# A helical minibinder against a DUF1905 domain-containing protein

The binder covered a surface of its target, a DUF1905 domain-containing protein, made largely of loops. One loop presented threonine, glycines and aromatic rings, and another carried a tryptophan and an arginine. Aromatic strand residues and a positively charged stretch of helix completed the site.

Target sequence: MKYQFSAKMWQHQATGGWYFVSLPKTFSKEIRGNLKWQEQGWGRMKAFAEIDQLKWETAIWFDTKLDTYILPIKAAIRKKRNLEIHQTMEITLFI

The 91-residue minibinder met this surface with its second and third helices.

Starting binder sequence: MTLKEAFYEFIRKGREVKKKYIESEDADVVLDFVDEFEDQYEQGKLSTPELNIETLDSIIKFVSEKSDSETFKAFIKVMRKHKAKALKMLQ

Co-folded model of the target and the binder:
Amino acid sequence: MKYQFSAKMWQHQATGGWYFVSLPKTFSKEIRGNLKWQEQGWGRMKAFAEIDQLKWETAIWFDTKLDTYILPIKAAIRKKRNLEIHQTMEITLFI
Amino acid sequence: MTLKEAFYEFIRKGREVKKKYIESEDADVVLDFVDEFEDQYEQGKLSTPELNIETLDSIIKFVSEKSDSETFKAFIKVMRKHKAKALKMLQ
């Protein structure tokens, strides 16, 4: 399954300032409705992500407070593409 | 022991969790946390024992709420040891 969306990166205070993007809720509802059987413990689902031709192995996590999946954007990716908070970025997610 | 010395020992120990649990999916997540800790330290965001303690408490809580896997339990022990060292520096 391939999902393409635009999102702004945000900083998650509960993780001590980790950076995430949120999936659109419509995509998260589709993923949970059709692919929930692939979820591991605590809502984790393996994925590949791509930003600006940089593809990496990752996971999405279902956040019950936000009622959507969140995707971590790790420091190595942020440095390689000079990603900044408040920038809109185009994400391709492969599940 | 200085905060710098304790911090890089913490980073080294965190990376050892990845090596010990290399077959675990959670080991890659641990490495992502370790890399982010190091990045924040190099940006000056973890320059005091107090800032280390605050960040460690937040991350320990977050990880504990997400999983009880052996990989994350090992990483929590590493974080708690660093927290203990940072607390001693406040004395």

All structures and outcomes described here were computed rather than measured in the laboratory. Each mutant was made from the running best and compared with it.

## The target's glycine-containing loop and its surroundings

Mutating binder phenylalanine 33 to threonine was predicted to improve binding. Both side chains, on helix 2, rested against target Trp18. Elsewhere, hydrogen bonds formed from binder Asp26 to target Trp42 and from binder Glu36 to the backbone of target Ala75, while binder Lys66, Ser67 and Phe72 gave up contacts with Trp42. The smaller residue may have let helix 2 settle differently. This mutant became the running best.

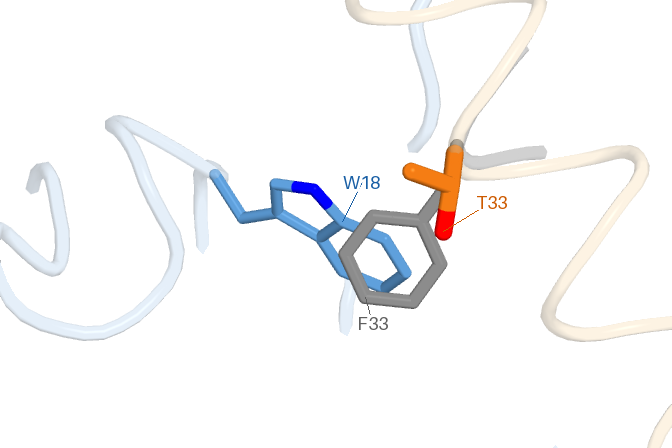
Binder phenylalanine 33 to threonine beside target Trp18, with the old side chain gray, the new one orange and the target blue. In every panel, a dashed line is a polar contact in that particular model; the description keeps to bonds found in a majority of the models.

Serine 58 to asparagine, on binder helix 3, was predicted to be tolerated, with essentially no change. Serine had only grazed target Ala14 and Gly16, and asparagine likewise only brushed Gln13 and Thr15. Neither appeared to hold the loop, and the running best kept serine.

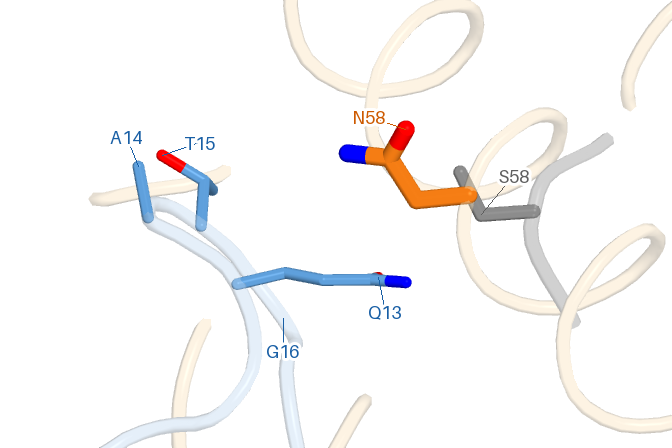
Binder serine 58 to asparagine, with target Gln13, Ala14, Thr15 and Gly16.

Combining glutamate 36 to aspartate with lysine 66 to tryptophan was predicted to be severely damaging. Binder Glu36, on helix 2, had lain against target Trp18, bonded to the Ala75 backbone and formed a salt bridge with Arg78. Binder Lys66, on helix 3, had leaned on target Trp42. The mutant could not be placed reliably on the target. A shortened acid or a bulky ring could have been responsible, and both were discarded.

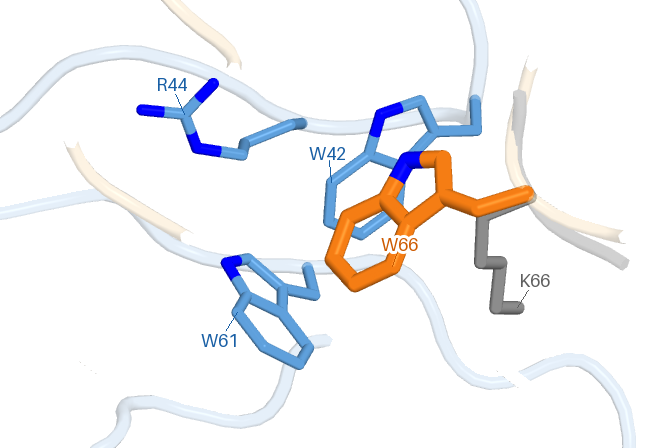
Binder lysine 66 to tryptophan, laid onto the earlier design's pose, with target Trp42, Arg44 and Trp61.

Changing binder isoleucine 59 to asparagine was predicted to be advantageous. Isoleucine, on helix 3, had packed against target Thr15, whereas asparagine only skimmed Gly16 and Trp18. A polar amide may suit exposed loop backbone better than a hydrocarbon does, although these faint contacts did not explain the gain. The mutation was carried forward.

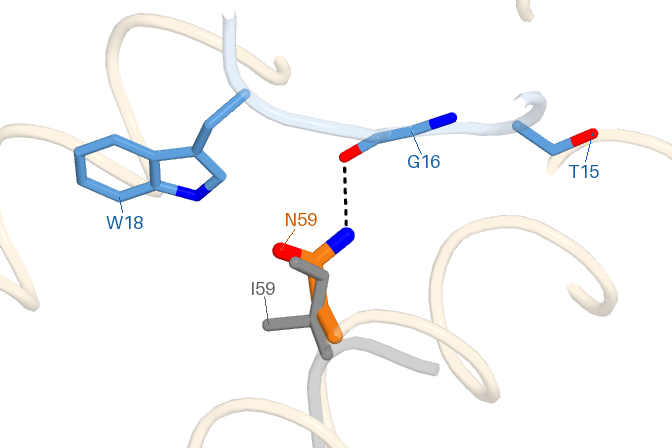
Binder isoleucine 59 to asparagine, with target Thr15, Gly16 and Trp18.

## The binder's acidic side chains

Aspartate 32 to tyrosine, together with lysine 45 to aspartate, was predicted to impair binding greatly. On binder helix 2, tyrosine kept aspartate's contact with target Trp18 and reached Trp61 and Pro72, but forfeited a salt bridge to Lys74. Binder loop residue 45 exchanged a glancing contact with target Tyr19 for a salt bridge to Lys79. Among other shifts, binder Glu25 lost its salt bridges to target Arg44 and Lys46. The lost charge pairs may have outweighed the new contacts, but neither mutation could be blamed alone, and neither was kept.

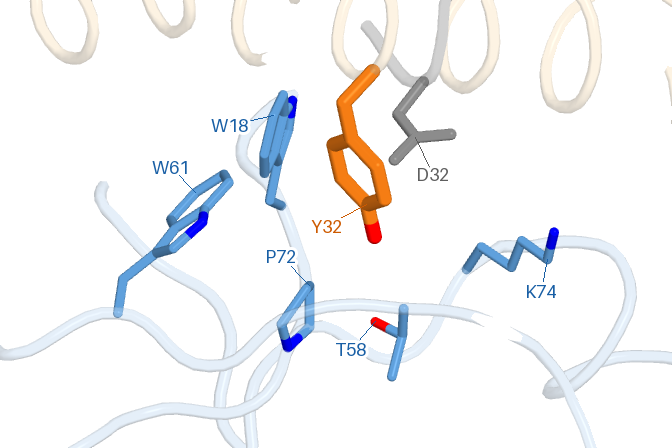
Binder aspartate 32 to tyrosine, with target Trp18, Trp61, Pro72 and Lys74.

The mutant carrying aspartate 28 to asparagine and glutamate 54 to aspartate was predicted to be damaging. Binder residue 28, on helix 2, stayed at the fringe of target Arg44, while binder residue 54, on helix 3, lost its faint contact with target Thr15. Binder Phe62 gained packing with target Trp18, and binder Val29 lost it with target Arg44. These small changes offered no clear cause, and the pair was dropped.

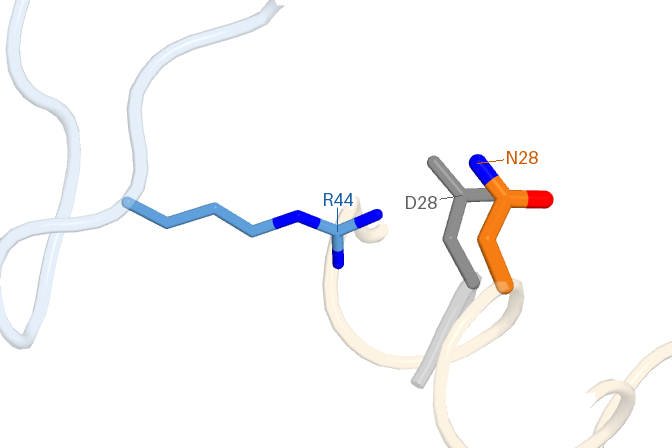
Binder aspartate 28 to asparagine, with target Arg44.

Binder glutamate 36 to phenylalanine was predicted to impair binding severely. Glutamate had touched target Ala75, hydrogen-bonded to its backbone and paired with Arg78. With phenylalanine, no dependable bound arrangement emerged. The ring could supply neither the charge nor the hydrogen bond, which suggested that these polar interactions helped position helix 2. Glutamate stayed.

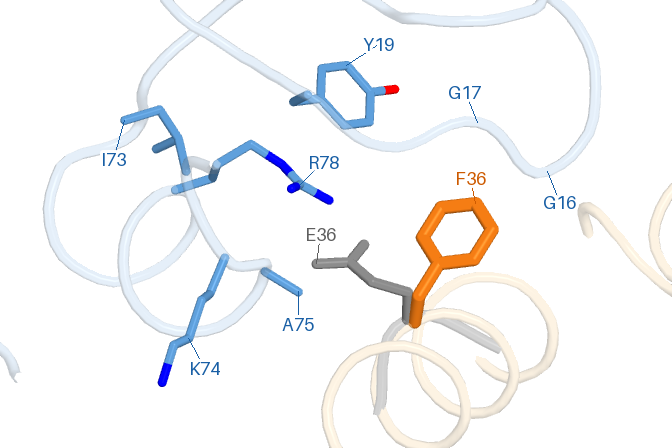
Binder glutamate 36 to phenylalanine, laid onto the earlier design's pose, with target residues including Tyr19, Ala75 and Arg78.

## Along the binder's third helix

Binding was predicted to improve when binder threonine 55 was changed to alanine. Threonine had sat against target Gly16, and alanine sat against Thr15 instead. A lone methyl group probably fitted more easily where the helix approached the loop. Although binder Glu25 lost its salt bridge to target Arg44, this mutant became the running best.

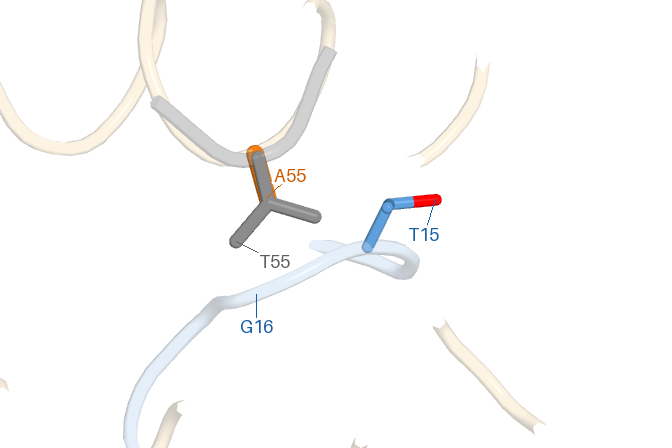
Binder threonine 55 to alanine, with target Thr15 and Gly16.

Binder lysine 66 to serine was predicted to be damaging. Serine still touched target Trp42, but presumably covered less of the ring than lysine's long carbon chain had. Binder Asp26 also traded its hydrogen bond with that tryptophan for a salt bridge to target Arg44, and binder Glu25 and Val29 lost some packing. Lysine was retained.

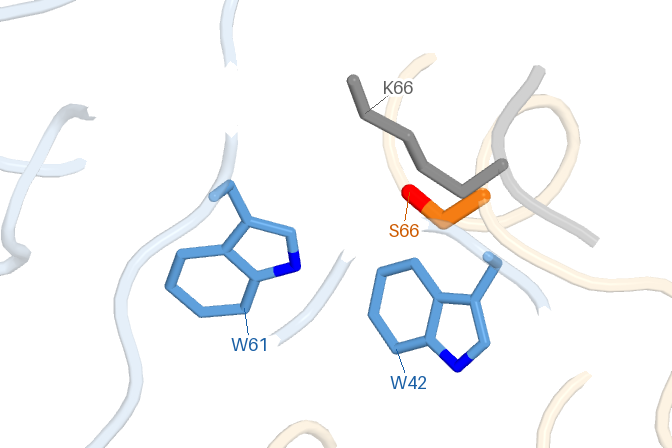
Binder lysine 66 to serine, with target Trp42 and Trp61.

Mutating binder alanine 55 to arginine was predicted to impair binding. Arginine left target Thr15 to lie against Gly16 and hydrogen-bond to its backbone. Further contacts appeared, including a salt bridge from binder Glu42 to target Lys79, but binder Gln40 lost its packing with target Gly16 and its bond to the Gly17 backbone. The long side chain may have competed with glutamine for the loop. The running best kept alanine.

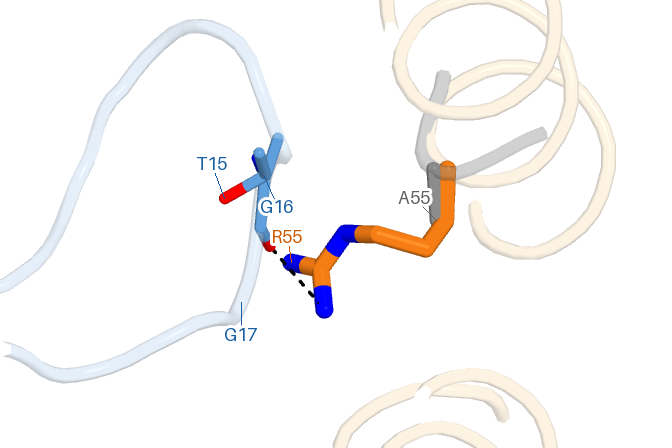
Binder alanine 55 to arginine, with target Thr15, Gly16 and Gly17.

For binder phenylalanine 62 to valine, the predicted effect was damaging. The ring had reached target Trp61, while valine made no lasting contact, probably because it was too short. Helix 2 also lost contacts with target Gln40, Trp42 and Arg44. The mutation was not kept.

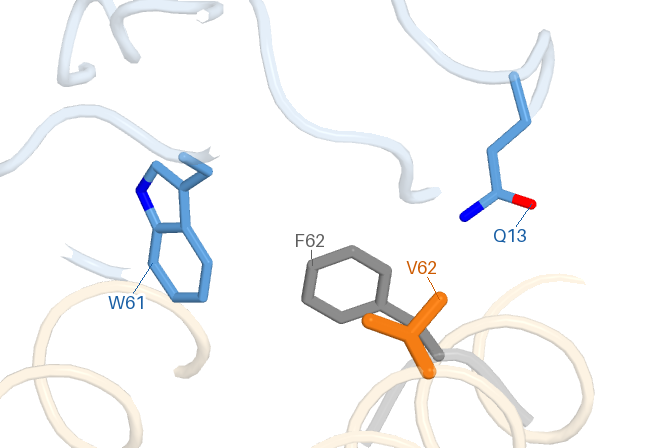
Binder phenylalanine 62 to valine, with target Gln13 and Trp61.

## Where both binder helices meet the target's loops

Binder glutamine 40 to arginine was predicted to be highly damaging. From helix 2, glutamine had nestled against target Gly16 and hydrogen-bonded to the backbones of Gly16 and Gly17. Arginine hardly engaged either. Glycines leave their backbone accessible, and an amide that both donates and accepts hydrogen bonds plausibly matched it better than a longer, charged donor. Glutamine remained.

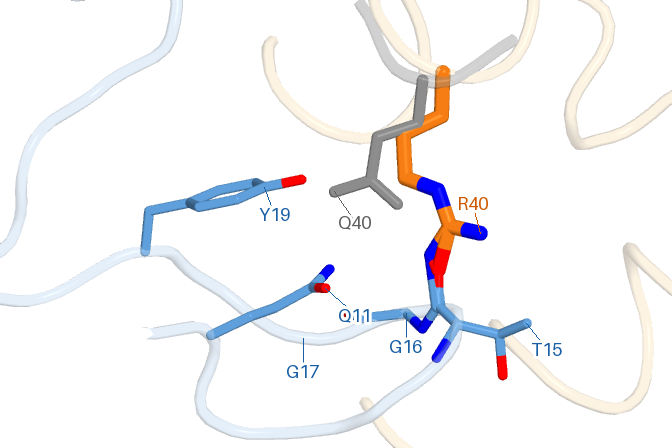
Binder glutamine 40 to arginine, with target Gln11, Thr15, Gly16, Gly17 and Tyr19.

Valine 29 to tryptophan, on binder helix 2, was predicted to impair binding. Valine had contacted target Trp18 and Arg44, whereas tryptophan contacted Trp18 and Trp61. Binder Phe62 lost its own hold on target Trp61, and binder Glu25 stopped packing against target Gln40. The new ring seemed to displace an existing interaction, and valine was kept.

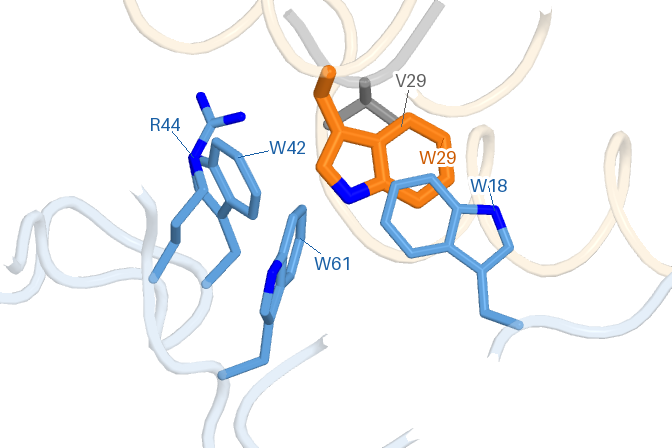
Binder valine 29 to tryptophan, with target Trp18, Trp42, Arg44 and Trp61.

Binder serine 58 to asparagine, now in a helix 3 carrying Ala55 and Asn59, was predicted to be advantageous. Here serine had hydrogen-bonded to target Gln13. Asparagine rested against Gln13 and bonded to the Thr15 backbone, while binder Thr33 gained a hydrogen bond to target Trp18. Since the same mutation had earlier been neutral, its altered neighbours had probably brought the loop within the amide's reach. This mutant became the running best.

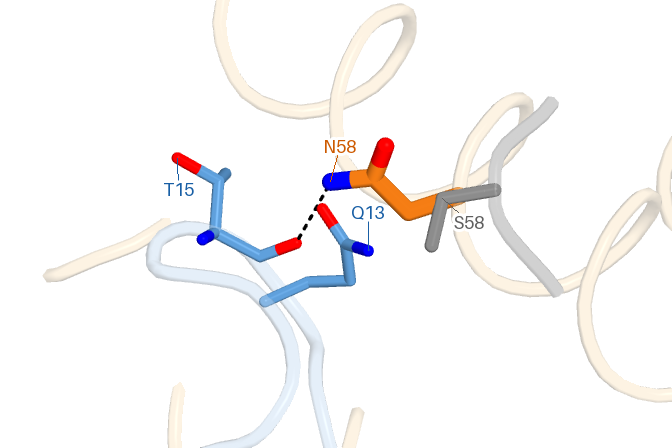
Binder serine 58 to asparagine, with target Gln13 and Thr15.

## The target's positively charged helix

Aspartate 39 to tyrosine, paired with asparagine 52 to glutamine, was predicted to improve binding. On binder helix 2, aspartate had touched target Ala75 and Lys79 and formed salt bridges with Arg78 and Lys79. Tyrosine gave up those bridges and lay across Ala75, Arg78 and Lys79, whose carbon portions can support a ring. Binder Phe62 also gained contact with target His12. Binder residue 52, on helix 3, had no persistent target contact in either form, so tyrosine was the likelier contributor, though no mutant isolated it. Both were carried forward.

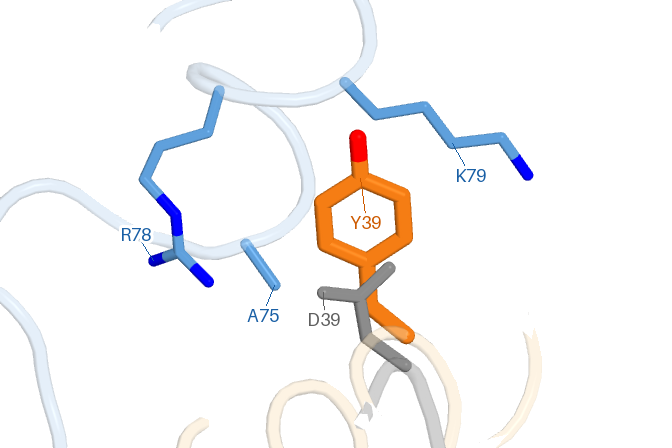
Binder aspartate 39 to tyrosine, with target Ala75, Arg78 and Lys79.

Binder glutamate 36 to arginine was predicted to be severely damaging. Glutamate had lain against target Trp18 and Tyr19 while pairing with Arg78, and the mutant's position on the target was left uncertain. Reversing the charge probably replaced attraction with repulsion. Like the phenylalanine mutant and the aspartate-containing pair, this result fitted a need for an acid with enough reach. Glutamate was retained.

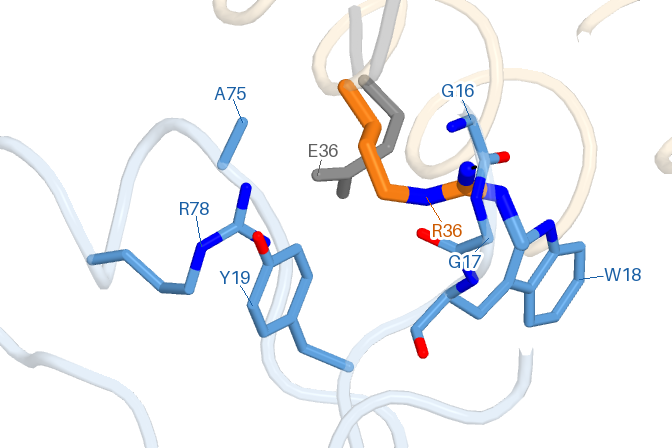
Binder glutamate 36 to arginine, laid onto the earlier design's pose, with target residues including Trp18, Tyr19 and Arg78.

## The interface as a whole

The best design overall carried phenylalanine 33 to threonine, aspartate 39 to tyrosine, asparagine 52 to glutamine, threonine 55 to alanine, serine 58 to asparagine and isoleucine 59 to asparagine. Together they were predicted to improve binding greatly over the start, and the interface was modelled with confidence.

Final binder sequence: MTLKEAFYEFIRKGREVKKKYIESEDADVVLDTVDEFEYQYEQGKLSTPELQIEALDNNIKFVSEKSDSETFKAFIKVMRKHKAKALKMLQ

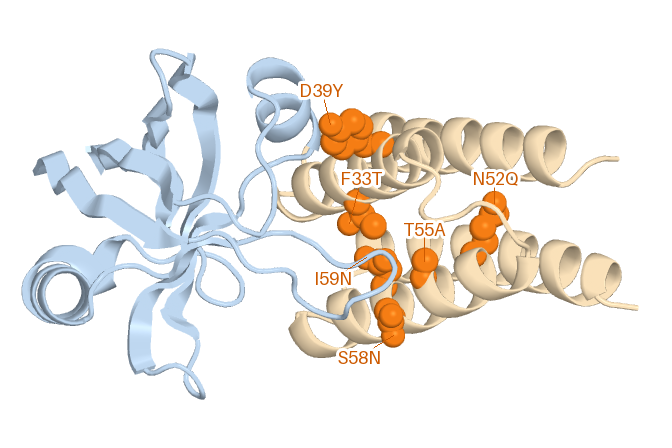
The final complex, with the target pale blue, the binder pale orange and side chains that differ from the start as orange spheres.

Above all, the predictions favored a glutamate at binder position 36 to pair with target Arg78, and a glutamine at binder position 40 to bond with the backbone of target Gly16 and Gly17. Around that loop they preferred small or polar binder residues: Thr33, Ala55, Asn59 and, in their company, Asn58. The target's tryptophans were best met by the binder's compact Val29, aromatic Phe62 and long Lys66. With less certainty, because the evidence came from paired mutations, they favored binder Asp32 near target Lys74 and binder Tyr39 across the target's helix.

The predictions disfavored replacing binder Glu36, putting arginine at position 40, adding bulk at 29 or 55, and shortening 62 or 66. New contacts tended not to pay when they disturbed those already made by binder Gln40 or Phe62.